Designing a minibinder for UPF0102 protein AVL61_04140

The target is UPF0102 protein AVL61_04140, from Micrococcaceae.

Target sequence: MGARPGSRRGPSGRRRPVSEELGARGERLAAAHLEARGYRVLARNWRALPSRDGLRGEADLVAEHDGRVVVVEVKTRSSLRYGHPLESITRQKIVRLHRLAAAWARAHGRDPRVIRVDAVAITFAHDGVPEIEVLRQIQ

Starting binder sequence: MKVKYDPDVGKRIIRRVIKIAKKFIGKNTTIVYESSKKKKVYQATIKNKDGKVTIEIEFIKELR

All structures and outcomes here are computed predictions, and none has been tested by experiment.

1. What does R16Y do in the binder's first helix, where R16 rests against the target's H84 and forms a salt bridge with its E133? Predicted affinity is far higher, and this variant becomes the baseline. Y16 lies against target H84 and E87 and hydrogen-bonds to E133. The ring probably offers more packing surface, while its hydroxyl preserves a polar link.

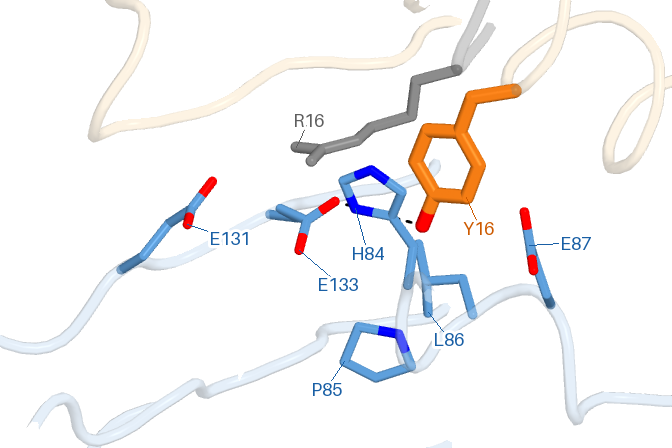
R16Y, with the old side chain in gray, the new one in orange, and target residues including H84, E87 and E133 in blue. The close-ups each come from a single predicted structure, whose polar contacts are dashed; the text counts only contacts that most of the models share.

2. What if Y16R restores the arginine while S36F replaces a binder loop serine that touches target I132 and hydrogen-bonds to its backbone? The variant comes out far behind in the prediction and is dropped. The model cannot place it reliably. Losing Y16 is a plausible cause, but the effect of F36 cannot be separated from it.

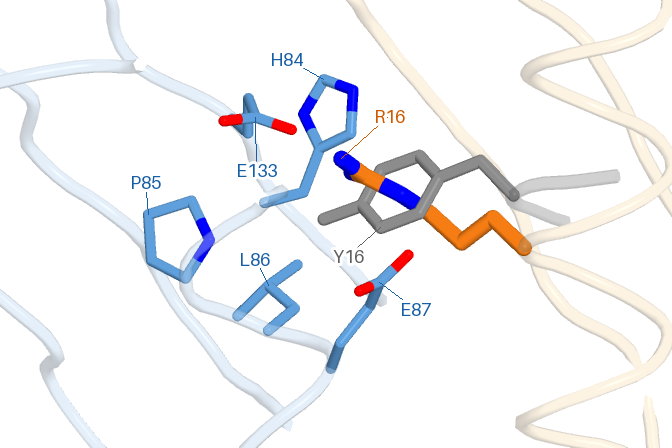
Y16R near target H84, E87 and E133, with the variant laid onto the earlier pose.

3. How do the conservative mutations K23R and Y33F fare together? Binder K23 hydrogen-bonds to the target backbone at E87 and I89 and touches I94, while Y33, on the binder's second strand, hydrogen-bonds to target E133. By the model, this variant is much less likely to bind, so the baseline stays. Its position on the target is uncertain, and either mutation could be responsible.

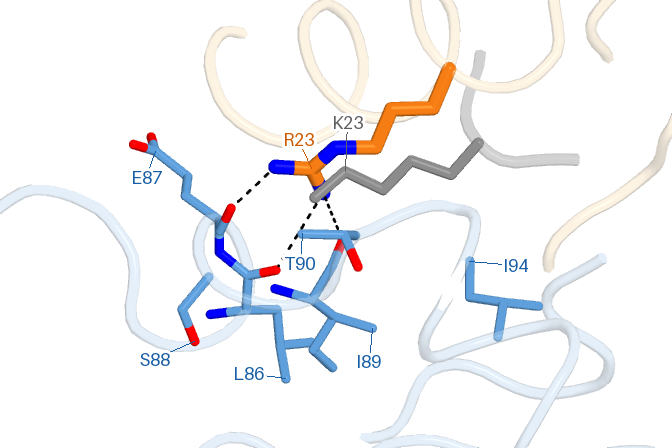
K23R beside target E87, I89 and I94.

4. What comes of pairing S35N with S36Y? Binder S35 only grazes target E131 to E133, and binder S36 sits against target I132. The pair is computed to be favorable, and both mutations join the baseline. Y36 keeps the backbone hydrogen bond with target I132, spreads over H33, R37 and V134, and hydrogen-bonds to R37. Binder E34 switches its salt bridge from target R37 to R136. Since N35 makes little contact, the tyrosine may matter more, though this variant does not isolate it.

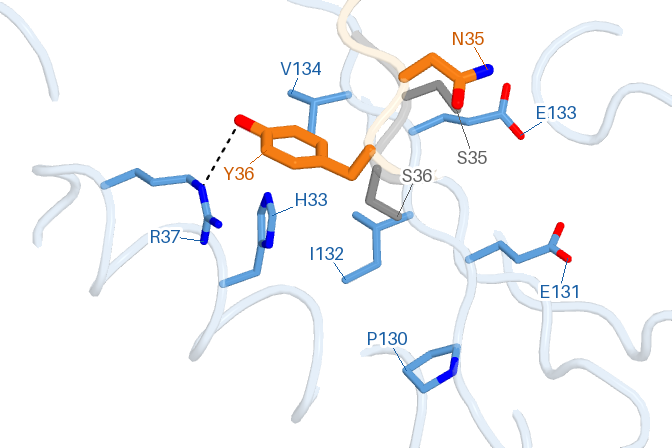
S35N and S36Y with target H33, R37, I132 and V134.

5. With Y36L, how does leucine compare with the tyrosine that covers target H33, R37, I132 and V134? It gives a far poorer predicted binder with no dependable placement, and Y36 stays. Leucine is hydrophobic but has neither a flat ring nor a hydroxyl, which suggests that this patch asks for more than a greasy side chain.

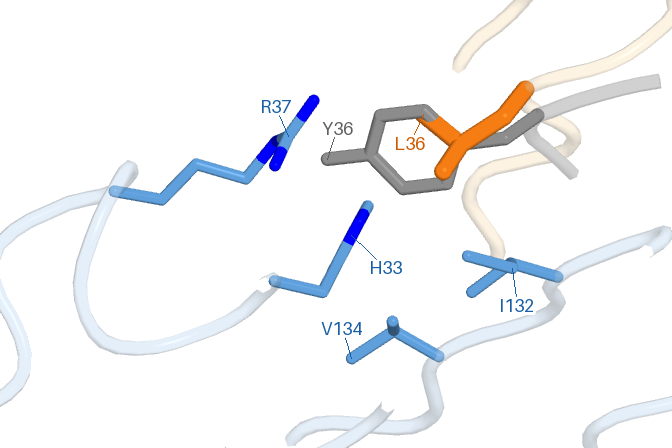
Y36L near target H33, R37, I132 and V134, with the variant laid onto the earlier pose.

6. What happens when E34D shortens the binder glutamate that pairs with the backbone of target V134 and forms a salt bridge with R136? Predicted affinity is much lower, so E34 is kept. The model settles on no clear complex. Aspartate has the same charge, but its shorter reach and weaker preference for strands may both count against it.

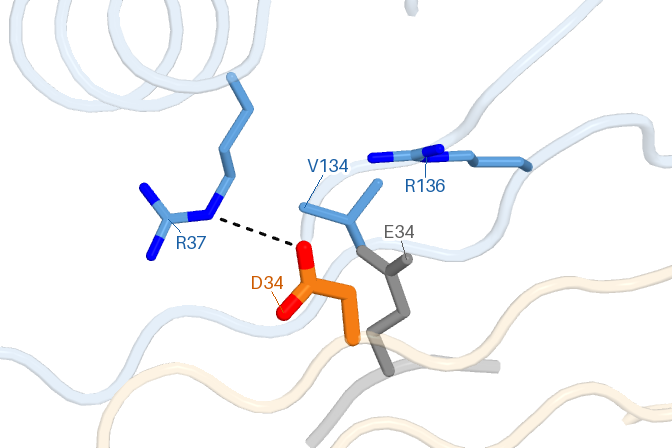
E34D beside target R37, V134 and R136.

7. How does the target respond to Y33E, which replaces the tyrosine that leans on and hydrogen-bonds to its E133? The mutation is computed to be strongly unfavorable and is discarded. No trustworthy structure emerges, but a likely explanation is that it removes both the ring and the hydrogen-bond donor while putting a negative charge beside another.

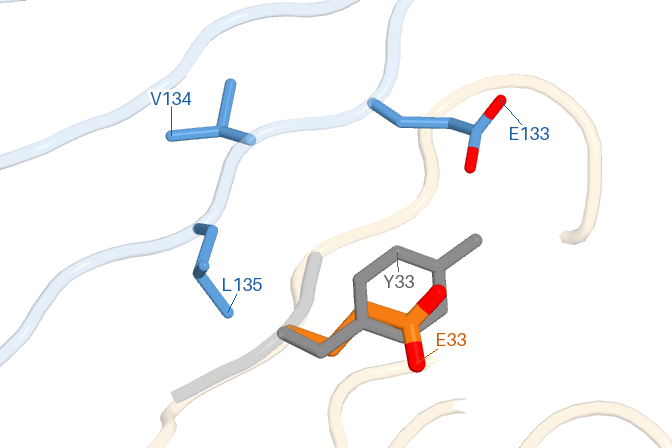
Y33E near target E133, V134 and L135, with the variant laid onto the earlier pose.

8. What is the effect of I25S with I31V? Binder I25, in a loop, just brushes target R91, whereas binder I31, on the strand, contacts target L135 and Q137. This variant falls far behind the baseline in the prediction. S25 has no lasting contact, and V31 keeps target L135 but no longer reaches Q137. Reduced packing may be the cost, though the loop mutation could also contribute.

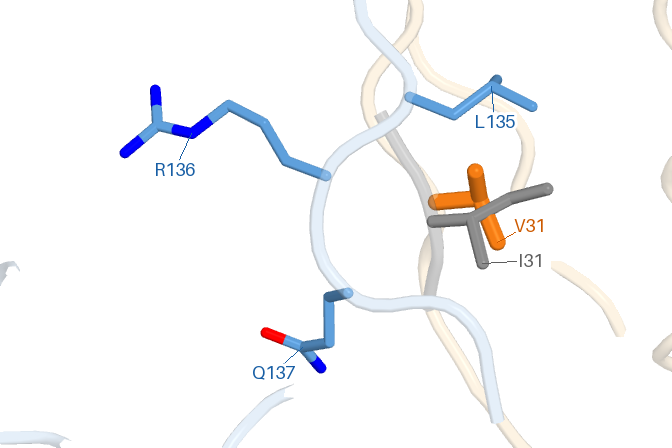
I31V beside target L135, R136 and Q137.

9. What does Y33F do alone, at the binder tyrosine that meets target E133? The result is a far poorer predicted binder, which the model cannot dock with confidence, and Y33 remains. Only the hydroxyl has been removed, so its hydrogen bond to target E133 appears important. This mutation could be enough to explain variant 3, leaving the effect of K23R unknown.

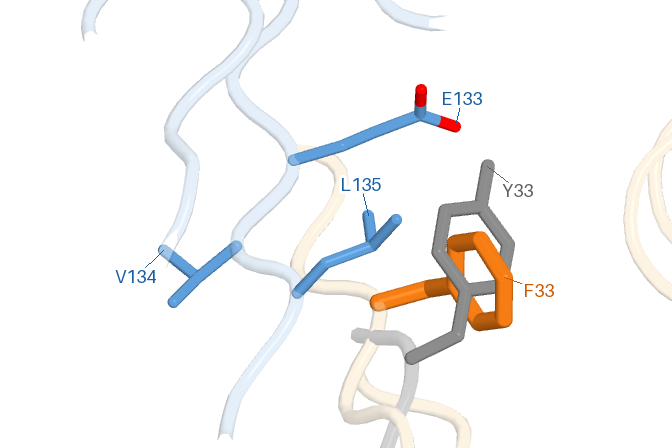
Y33F beside target E133, V134 and L135.

10. Where does K19A leave the design, given that this helix lysine touches target E87 and forms a salt bridge with it? Predicted affinity is about the same, and the baseline keeps K19. A19 still touches target E87 without the charge pair. The bridge seems to add little, as is common where water competes for charged groups.

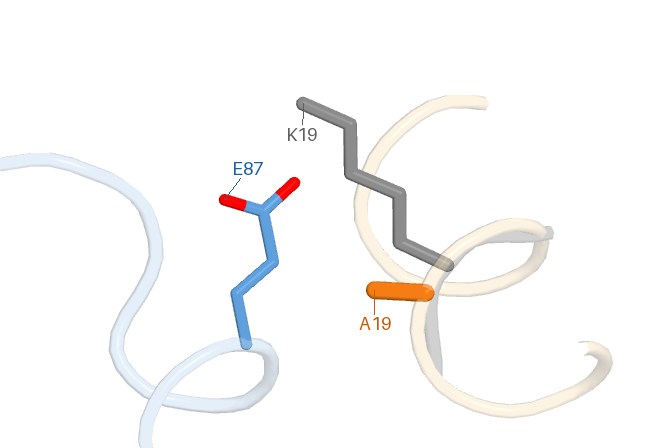
K19A beside target E87.

11. What follows when T30H and I31W put larger side chains on the binder's strand? T30 makes backbone hydrogen bonds with target I138 and Q139, and I31 lies against target L135 and Q137. The variant is much less likely to bind, by the model, and is set aside. H30 loses those backbone bonds, and W31 touches only target L135. The added bulk may disturb this end of the strand pairing, but neither mutation can be singled out.

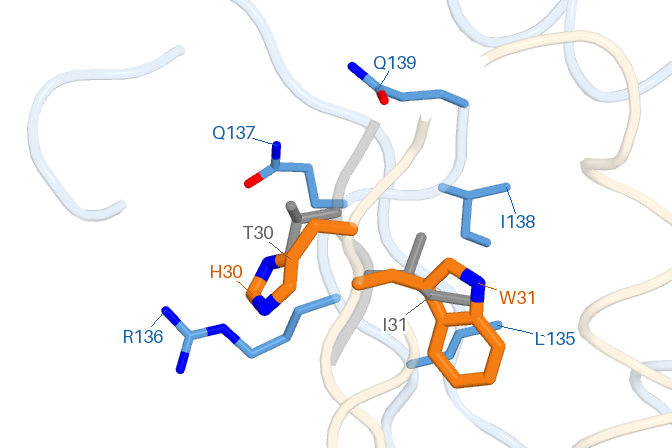
T30H and I31W along target L135 to Q139.

12. How does a charge reversal, E34K, play out at the binder residue that pairs with target V134 and bridges to R136? It is computed to be highly unfavorable, and the baseline holds. The binding geometry is unresolved, but lysine would presumably be repelled by target R136 and R37. Together with E34D, this suggests that both charge and length matter.

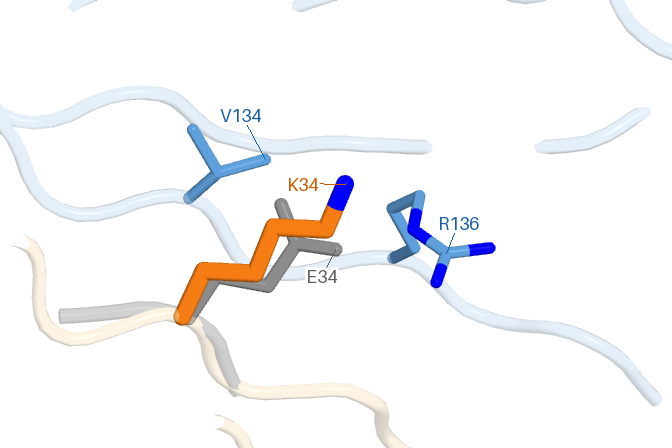
E34K near target V134 and R136, with the variant laid onto the earlier pose.

13. What about K23F, at a helix lysine that hydrogen-bonds to the backbone of target E87 and I89 and now touches I89 and R91? The variant comes out ahead in the prediction and becomes the baseline. F23 settles against I94, V95 and H98 on a target helix, and other contacts rearrange. Binder Y16 leaves target H84, L86 and E87 for the hydrophobic I89, A119 and L135, while binder R12, I13 and R15 pick up target H84, L135 and E87, respectively. Burying nonpolar surface probably outweighs the lysine's lost hydrogen bonds.

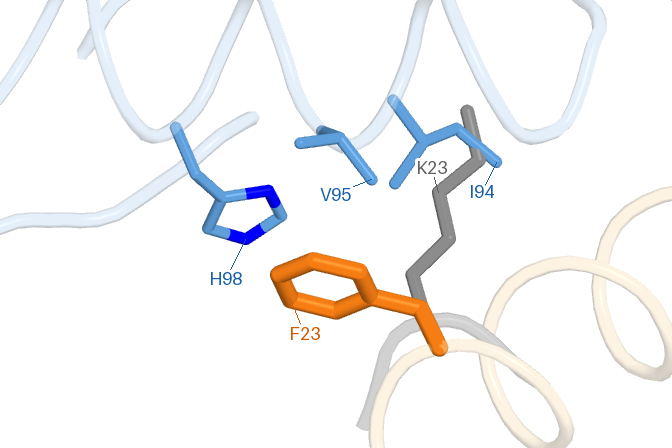
K23F with target I94, V95 and H98, the old binder laid onto the new pose.

14. With binder Y16 now against target I89, A119 and L135, what does Y16N do? Predicted affinity drops sharply, so the tyrosine stays. N16 only skims target H84, and binder R12 and I13 lose their new packing. Asparagine is probably too short and polar to cover this hydrophobic patch.

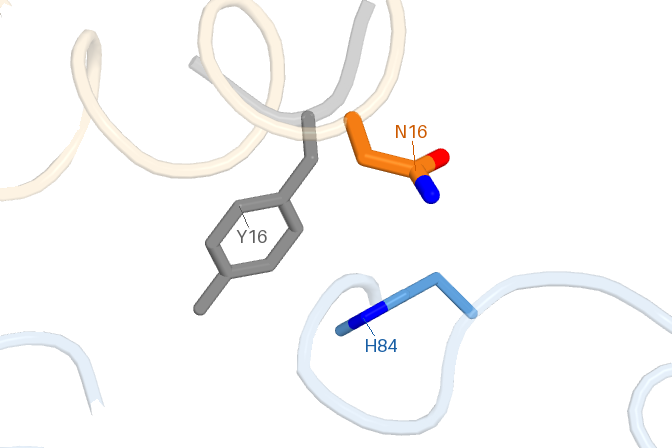
Y16N near target H84, the old binder laid onto the new pose.

15. How does the longer arginine of Y16R compare with the tyrosine on that same patch? It makes a far poorer predicted binder and is not kept. R16 returns to its starting partners, touching target H84 and forming a salt bridge with E133. That charge pair apparently cannot replace the ring's packing, in agreement with the first variant.

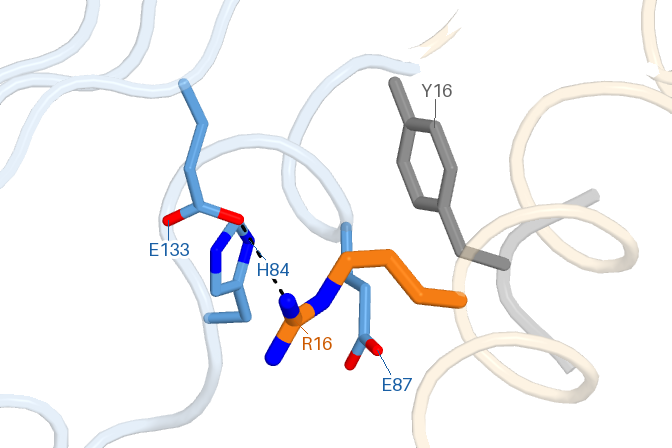
Y16R with target H84, E87 and E133, the old binder laid onto the new pose.

16. What if Y36D puts an acid in place of the loop tyrosine that lies across target H33, R37, I132 and V134? The variant lands far behind in the prediction, and Y36 is retained. D36 forms a salt bridge with target R37, touches H33 and keeps the backbone bond to I132, but loses the packing against I132 and V134. Broad coverage by a ring again seems worth more than a charge pair.

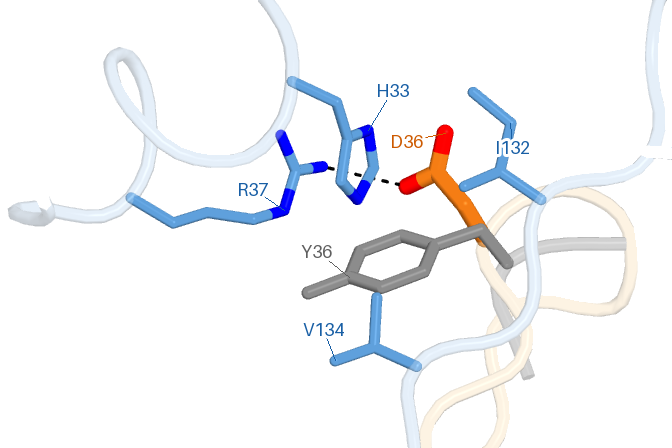
Y36D beside target H33, R37, I132 and V134.

17. What results from combining P7K, at a binder loop proline with no regular target contact, and Y16R, at the tyrosine on target I89, A119 and L135? By the model, binding is much less likely, and the baseline is unchanged. The binder shifts on the target, with R16 touching target L80 and bridging to E133, while K7 finds no steady partner. Y16R was costly alone, so it probably explains the result.

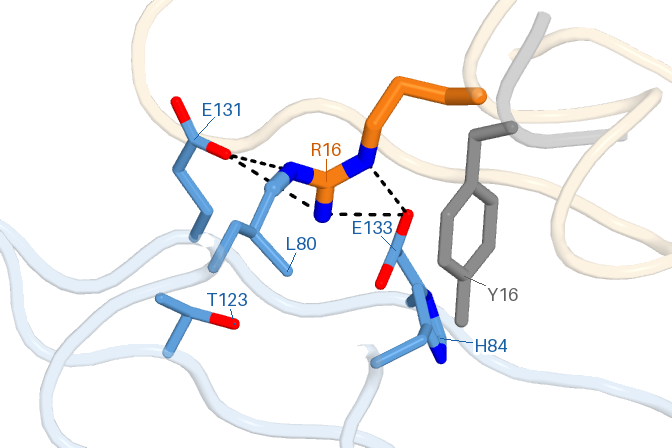
Y16R with target L80, H84 and E133, the old binder laid onto the new pose.

The best design overall carries R16Y, K23F, S35N and S36Y. Its predicted affinity is far higher than that of the starting binder, and its interface is modelled with confidence.

Final binder sequence: MKVKYDPDVGKRIIRYVIKIAKFFIGKNTTIVYENYKKKKVYQATIKNKDGKVTIEIEFIKELR

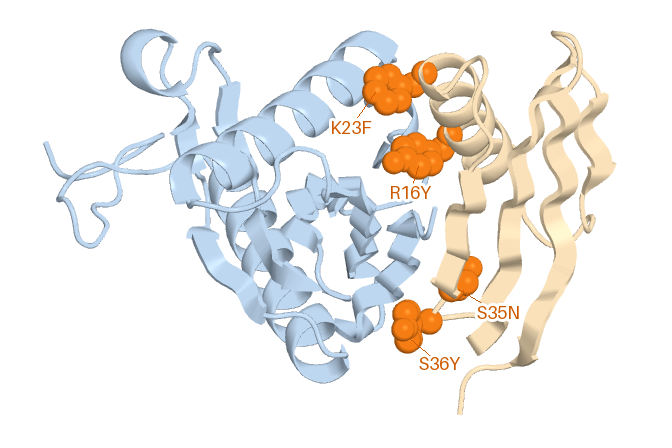
The final complex, with the target in pale blue, the binder in pale orange, and side chains that differ from the start as orange spheres.

Against this target, the predictions favor a binder that pairs its backbone with the target's and lays aromatic side chains on the nearby surfaces. Binder T30, V32, E34 and Y36 make backbone hydrogen bonds with target I138, R136, V134 and I132, respectively. Along that stretch, the preferred side chains are tyrosine at 33 for its hydrogen bond to target E133, glutamate at 34 to reach target R136, and tyrosine at 36 to cover target H33, R37 and V134. Keeping binder T30 and I31 also looks prudent, although they were changed only in paired mutations.

On the binder's helix, the predictions favor tyrosine at 16, against target I89, A119 and L135, and phenylalanine at 23, against target I94, V95 and H98. Position 19 tolerates alanine, at least before K23F rearranges the contacts. The predictions weigh against trading the rings at 16 or 36 for smaller or charged side chains, even when a salt bridge results, and against removing the hydroxyl at 33 or shortening the acid or reversing its charge at 34.